The target is an RNA helicase from Pseudomonas: MTTDAKSVSDWMLAQIEKDGCLYQDDVVDHIVRAKSEVLLRENTEGNLVLGTTVLNAFKKLTPDSIVWVGPDKYWRWRVTEDEPGRNARG

The starting antibody Fv, with heavy (HC) and light (LC) chains each numbered sequentially: VH: QVQLVQSGAEVKKPGASVKVSCKGSGYTFTDYNIHWVRQAPGQRLEWIGEISPSEGRTKYNQKFKGRVTLTVDISASTAYMELSSLRSEDTAVYYCARSFGIGGATGLDIWGQGTLVTVSS VL: DVVMTQSPLSLPVTPGEPASISCRSSQMYVGNVANAFFNWYLQKPGQSPQLLIYGGSNRASGVPDRFSGSGSGTDFTLKISRVEAEDVGVYYCMQYILIQATFGQGTKVEIK

Computed backbone of the complex, before any changes:
């Protein structure tokens, strides 16, 4: 199977369906192990993070159901207490 | 046989610390998260926290944050829970349990036998 | 905070009859979260808890088919189609939500 943004975003959703959450570092590791670093980018600190093609594919797949918890760098399912938008603090 | 075996009962004074061990066998230790759950006499089950052995990543019940530390020794297939500043209301049976599935929180399918921790003056 | 509320808290039963236990969560997943990370446990007298149902409706390994789970949103139900003497103990619902596990108060099932 060719590793591309769609296949990674599908894998990301499957992990959240299984585990309830998904850390960005684990997605980066998945992509590195699949030798698909073209899907990654460096942030301003020199760390590998997800590229926009994967992020956009995942957002398209999960427009209303998933939030990004910025302080801890993971995605989880939205709950009724979450404020509107894709970002959450906890 | 998949099992989690915990260390023996402990008697402690208020203000002390306790460290309970939980040794896994019969499965790949790093494939499962370890949860800690306690039960005071006559009370409900109360979740303390979880640890992912492969990353060392921890999550804690906010009630215990600052007093509890979860660790693992992968080479010994053993998880540890340390609870500090003990009070009489910390008297309980402490259980470890693993998450059903790889890295998931979908169920606690195997439980340790429990460790009674008694806090008395 | 997440609060799990079980009903009833005490359930005396006659062997061979059905039993039903309800659990309500103060939080729910928004959107299509099929399994809701909702579990049921049985703690028999003097024993560690054991997993009965995970993901709302999936029986754990070795659990007899007289046990079934259902529900969605905030409301979940455990049913025992025909209670046996070995089914006595305290039943706990649990949900993993907001990256924490929360247990209900427990329902004590006993033979009347």
């Amino acid at each position: 199977m060719t590793t591309d943004a769609k296949s990674v975003s599908d894998w990301m959703l499957a992990q959240i369906e299984k585990d309830g959450c998904l850390y960005q570092d684990d997605v980066v590791d998945h992509i590195v192990r699949a030798k698909s670093e073209v899907l990654l980018r460096e942030n301003t600190e020199g760390n590998l993070v997800l590229g926009t093609t994967v992020l956009n594919a995942f957002k398209k797949l999960t427009p209303d159901s998933i939030v990004w918890v910025g302080p801890d760098k993971y995605w989880r399912w939205r709950v009724t207490e979450d404020e509107p938008g894709r970002n959450a603090r906890g | 046989q998949v099992q989690l075996v915990q260390s023996g009962a402990e008697v402690k004074k208020p203000g002390a610390s306790v460290k309970v061990s939980c040794k896994g066998s019969g499965y790949t230790f790093t494939d499962y998260n370890i949860h800690w759950v306690r039960q005071a006499p006559g009370q409900r089950l109360e979740w303390i926290g979880e640890i992912s052995p492969s990353e060392g990543r921890t999550k804690y019940n906010q009630k215990f944050k600052g007093r509890v530390t979860l660790t693992v020794d992968i080479s010994a297939s053993t998880a540890y829970m340390e609870l500090s500043s003990l009070r009489s209301e910390d008297t309980a049976v402490y259980y470890c349990a693993r998450s059903f599935g790889i890295g998931g929180a979908t169920g606690l399918d195997i439980w340790g036998q429990g460790t009674l921790v008694t806090v008395s003056s | 905070d997440v609060v799990m509320t079980q009903s009833p808290l005490s359930l005396p039963v006659t062997p061979g009859e059905p039993a039903s236990i309800s659990c309500r969560s103060s939080q729910m997943y928004v959107g299509n979260v099929a399994n809701a990370f909702f579990n049921w446990y049985l703690q028999k007298p003097g024993q560690s808890p054991q997993l009965l149902i995970y993901g709302g409706s999936n029986r754990a390994s070795g659990v007899p088919d007289r046990f079934s789970g259902s529900g969605s949103g905030t409301d979940f139900t455990l049913k025992i189609s025909r209670v046996e003497a070995e089914d006595v103990g305290v039943y706990y619902c649990m949900q993993y939500i907001l990256i924490q596990a929360t247990f209900g108060q427990g329902t004590k099932v006993e033979i009347k």

All structures and binding outcomes here are computed predictions, not assay results.

Q: HC Ile102 grazes target Asp19, while LC Val30 lies against target Arg78, Val79 and Thr80, with a backbone hydrogen bond to Arg78. What does HC I102E + LC V30M do?

A: It is expected to reduce affinity, so the start remains the incumbent, the design to beat. No reliable pose emerges. Glutamate may repel Asp19, or methionine may fit poorly.

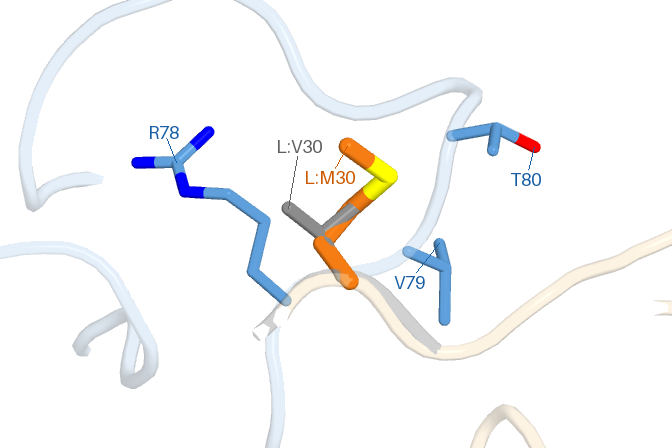
LC V30M by target Arg78, Val79 and Thr80, with the old side chain gray, the new orange and the target blue. These views use one predicted model apiece and draw its polar contacts as dashes; the text follows the consensus of the predictions, so the two can differ.

Q: LC Asn32 has no lasting target contact, and LC Asn35 only brushes target Glu17. What about LC N32L + N35A?

A: Predicted affinity is essentially unchanged, and the incumbent stays. Neither new residue engages the target steadily, suggesting that both positions are peripheral.

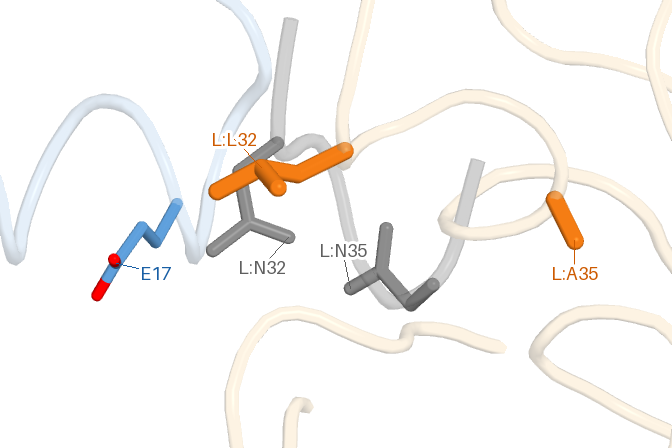
LC N32L + N35A with target Glu17.

Q: LC Gln27 lightly touches target Val79, Thr80 and Glu81. Does shortening it with LC Q27N matter?

A: The replacement is predicted to destabilize the complex. The pose is uncertain, and such faint original contacts do not explain the loss.

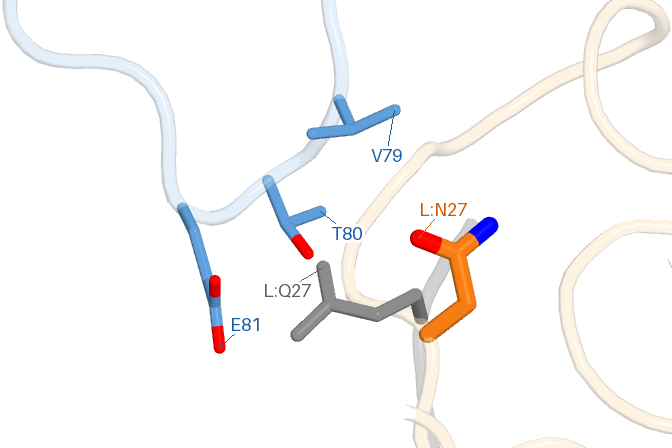
LC Q27N, overlaid on the earlier pose, by target Val79, Thr80 and Glu81.

Q: HC Arg57 rests on target Tyr23 and forms a salt bridge with Asp26; LC Leu98 meets target Val79. How does HC R57N + LC L98V fare?

A: Affinity is expected to fall. There is no dependable pose, but neutral asparagine cannot keep the salt bridge, and valine has less reach than leucine. Either could be responsible.

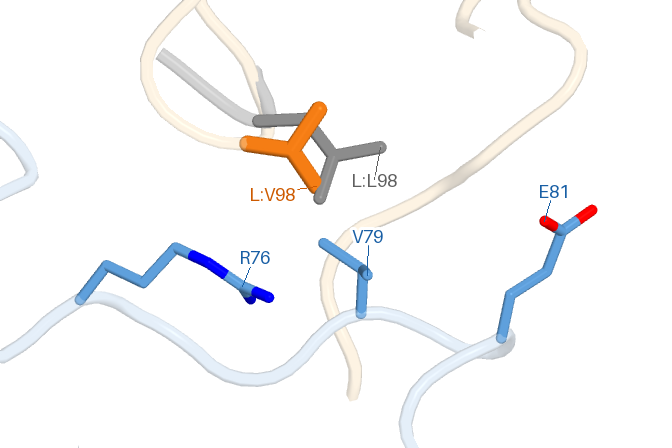
LC L98V by target Arg76, Val79 and Glu81.

Q: With HC Ile102 near target Asp19 and LC Leu98 against target Val79, what follows from HC I102E + LC L98Q?

A: The pair is predicted to destabilize the complex severely. Its contacts cannot be assigned, though an acid beside Asp19 and an amide against nonpolar Val79 are both plausible costs.

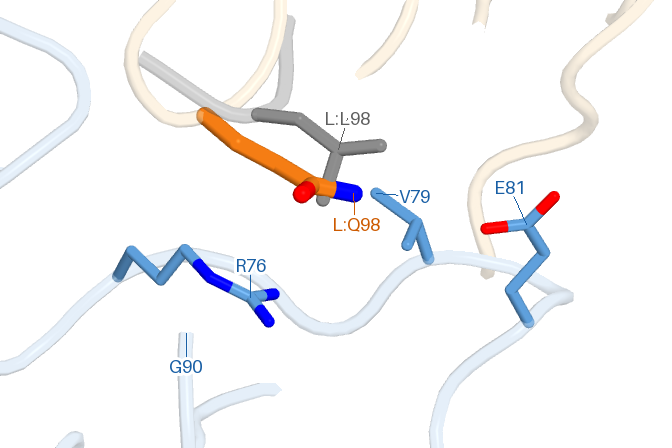
LC L98Q, overlaid on the earlier pose, by target Arg76, Val79, Glu81 and Gly90.

Q: What happens when LC N35S alone replaces the asparagine skimming target Glu17?

A: Modelled stability holds level, and the replacement is not kept. Serine, like alanine, makes no steady contact, so that touch appears dispensable.

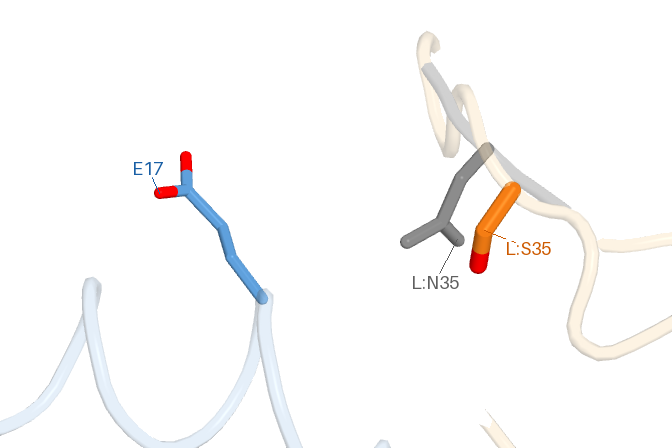
LC N35S with target Glu17.

Q: LC Tyr29 lies against target Trp77 and Val79, and LC Phe37 against target Asp19, Gly20 and Trp77. What does moving a hydroxyl, through LC Y29F + F37Y, do?

A: It is expected to enhance affinity, and this variant becomes the incumbent. LC Phe29 retains Trp77. LC Tyr37 still meets Gly20 and Trp77, and hydrogen-bonds to Trp77 and the backbone of target Ile16 and Glu17. Elsewhere, HC Lys59 reaches target Cys21, and LC Leu98 reaches target Arg76. The new hydrogen bonds are a likely explanation, although neither replacement is tested alone.

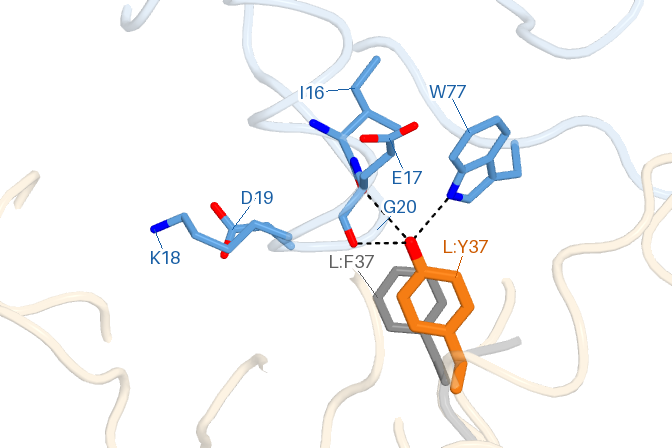
LC F37Y among target Ile16 through Gly20 and Trp77.

Q: LC Met28 both leans on target Thr80 and bonds to it backbone to backbone. LC Ile99 sits against target Cys21, Tyr74 and Arg76. What of LC M28S + I99N?

A: A large reduction in affinity is expected. Serine keeps only the backbone bond. Asparagine retains Cys21 and Tyr74, hydrogen-bonding to the latter, but loses Arg76, while HC Lys59 leaves Cys21. Lost packing probably outweighs the added bond.

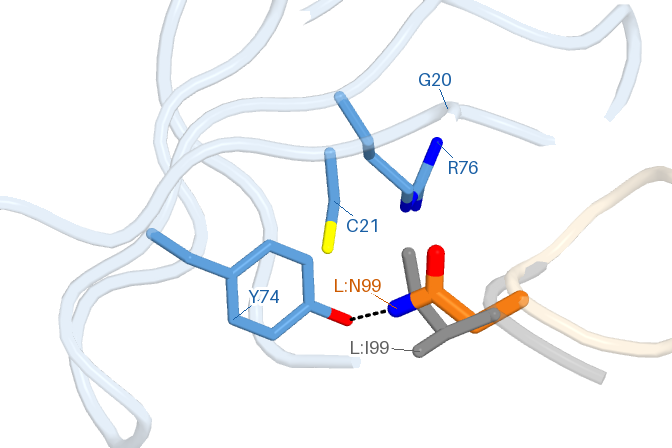
LC I99N by target Gly20, Cys21, Tyr74 and Arg76.

Q: And LC M28S by itself, changing only the residue against target Thr80?

A: This too is predicted to destabilize the complex greatly. No trustworthy pose results, but since serine offers the same backbone, the methionine side chain seems to be what matters.

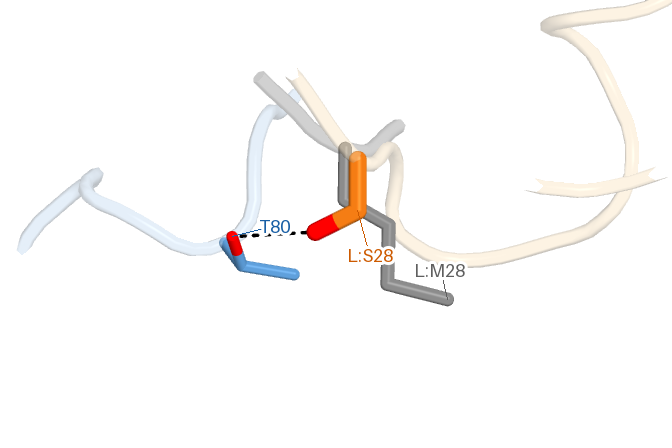
LC M28S beside target Thr80.

Q: HC Arg57 engages target Tyr23 and Asp26, and LC Ile97 presses on target Val79. Where does HC R57E + LC I97V lead?

A: It is expected to reduce affinity sharply. The geometry is unresolved, but reversing the charge could turn attraction to Asp26 into repulsion, and valine may give up some packing.

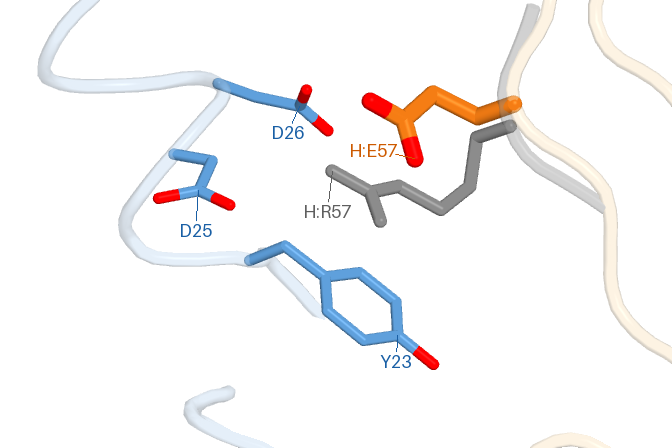
HC R57E, overlaid on the earlier pose, by target Tyr23, Asp25 and Asp26.

Q: LC Val30 runs along target Arg78 to Thr80, sharing Val79 with LC Ile97. How about LC V30Y + I97V?

A: Strong destabilization is predicted. Tyrosine keeps the Arg78 contacts and reaches target Asp64, but abandons Val79 and Thr80. LC Val97 scarcely reaches Val79, and LC Ile99 loses target Arg76. Together, the replacements appear to loosen the nonpolar cluster around Val79.

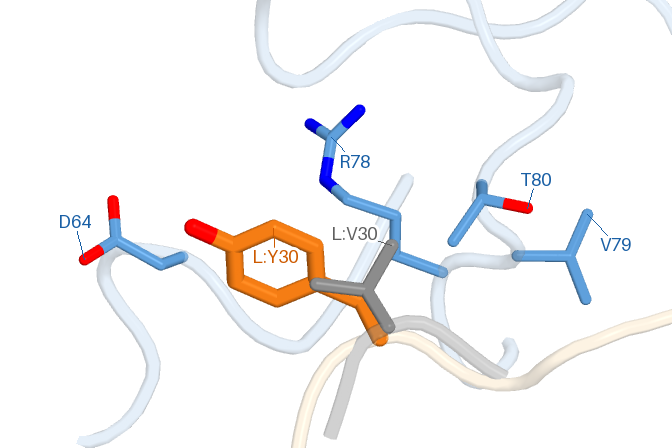
LC V30Y by target Asp64, Arg78, Val79 and Thr80.

Q: HC Asn33 just reaches target Asp19, and LC Val33 rests on target Trp77. What do the larger side chains of HC N33Y + LC V33M bring?

A: They are expected to reduce affinity. Tyrosine finds no steady partner, and methionine stays on Trp77. LC Phe29 gains target Val79, while HC Lys59 loses target Cys21. These mixed changes leave the cause unclear.

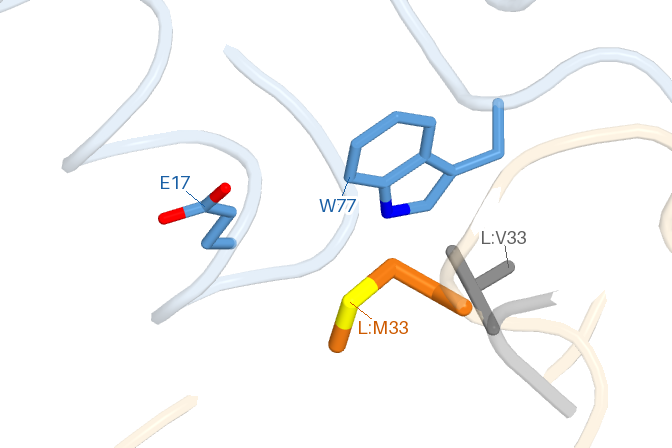
LC V33M by target Glu17 and Trp77.

Q: In the incumbent, LC Gln27 hydrogen-bonds to target Glu81. What does a positive charge, LC Q27K, change?

A: Expected affinity stays about the same, so glutamine remains. Lysine does form a salt bridge with Glu81, perhaps worth no more than the hydrogen bond it displaces.

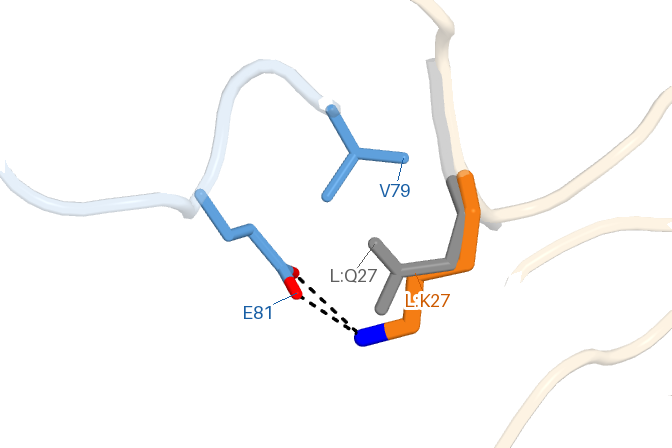
LC Q27K by target Val79 and Glu81.

Q: HC Arg57 holds target Tyr23 and Asp26, and LC Phe29 contacts target Trp77. What comes of HC R57T + LC F29D?

A: The complex is predicted to be much less stable. Without a credible pose, the suspects are the missing salt bridge and an acid replacing a ring beside Trp77.

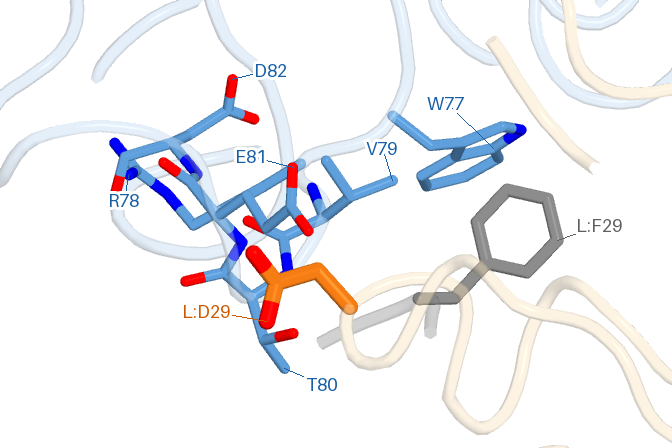
LC F29D, overlaid on the earlier pose, by target Trp77 through Asp82.

Q: HC Gly101 has no regular contact with the target. What if HC G101F puts a ring there?

A: The replacement is predicted to stabilize the complex and joins the incumbent. Phenylalanine settles against target Glu17 and Lys18, and HC Lys59 gains a hydrogen bond to the backbone of target Asp19. Even charged residues have nonpolar stretches, which the ring probably covers.

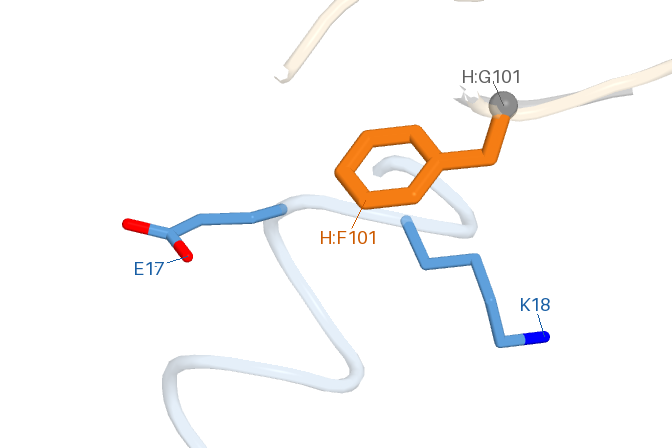
HC G101F by target Glu17 and Lys18.

Q: With HC Phe101 on target Glu17 and Lys18, and LC Met28 on target Thr80, how does HC F101Y + LC M28S compare?

A: This trial is expected to reduce affinity greatly and yields no clear pose. LC M28S alone already carries a large predicted penalty, so the tyrosine cannot be judged.

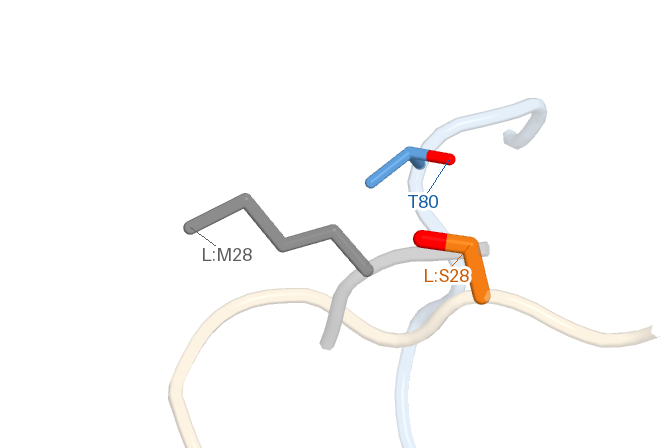
LC M28S with target Thr80.

Q: HC Ser52 lacks a steady partner, and LC Phe29 sits on target Trp77. What does HC S52K + LC F29Y do?

A: The pair is expected to enhance affinity, and both enter the incumbent. Lysine hydrogen-bonds to target Gln15 and lies against Asp19, forming a salt bridge. The restored tyrosine meets Trp77 as phenylalanine does. The contacts point toward lysine, though this trial does not isolate it.

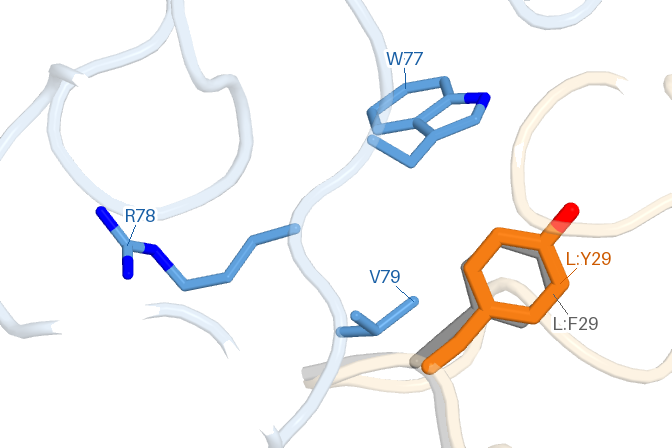
LC F29Y by target Trp77, Arg78 and Val79.

Q: HC Thr106 grazes target Lys18, and LC Tyr29 leans on target Trp77. What about trimming both, with HC T106S + LC Y29V?

A: That is predicted to destabilize the complex substantially. Serine has no lasting contact, while valine still touches Trp77. A small side chain may cover the indole less well than a ring, but the contacts alone do not explain so large a loss.

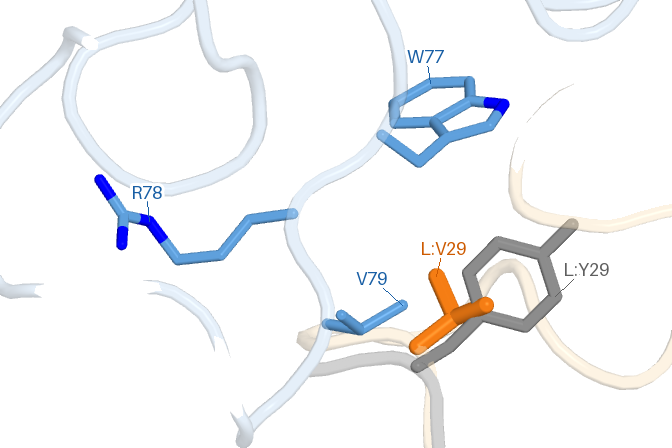
LC Y29V by target Trp77, Arg78 and Val79.

The best design overall carries HC S52K + HC G101F + LC F37Y and is expected to bind far more strongly than the start: VH: QVQLVQSGAEVKKPGASVKVSCKGSGYTFTDYNIHWVRQAPGQRLEWIGEIKPSEGRTKYNQKFKGRVTLTVDISASTAYMELSSLRSEDTAVYYCARSFFIGGATGLDIWGQGTLVTVSS VL: DVVMTQSPLSLPVTPGEPASISCRSSQMYVGNVANAYFNWYLQKPGQSPQLLIYGGSNRASGVPDRFSGSGSGTDFTLKISRVEAEDVGVYYCMQYILIQATFGQGTKVEIK

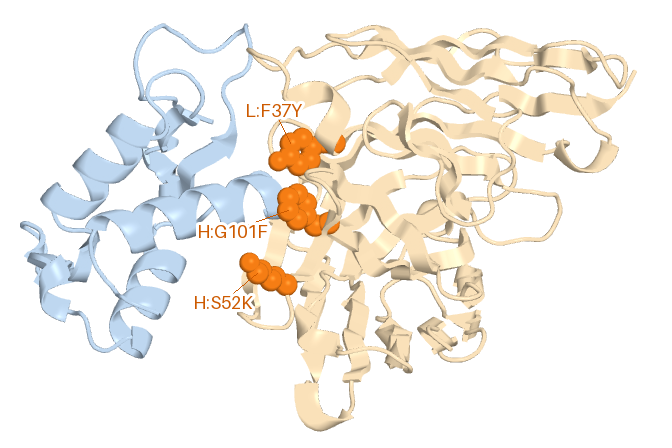
The final complex, with the target pale blue, the binder pale orange and side chains differing from the start as orange spheres.

Against this target, the predictions favor close nonpolar packing along target Trp77 to Thr80: methionine at LC 28, an aromatic ring at LC 29, valines at LC 30 and 33, and backbone hydrogen bonds from LC 28 and 30. LC Ile97, Leu98 and Ile99 extend that surface over target Val79, Arg76, Tyr74 and Cys21. Around target Ile16 to Gly20, they favor LC Tyr37, which both packs and hydrogen-bonds, and the ring of HC Phe101. Target Asp19 and Asp26 appear best met by the positive charges of HC Lys52 and Arg57.

The predictions argue against shortening LC Met28 or Gln27. On the weaker evidence of paired replacements, they also disfavor acids near those aspartates, extra bulk at LC 30, and smaller or more polar residues at LC 97 to 99. LC 32 and 35 seem indifferent to the replacements tried.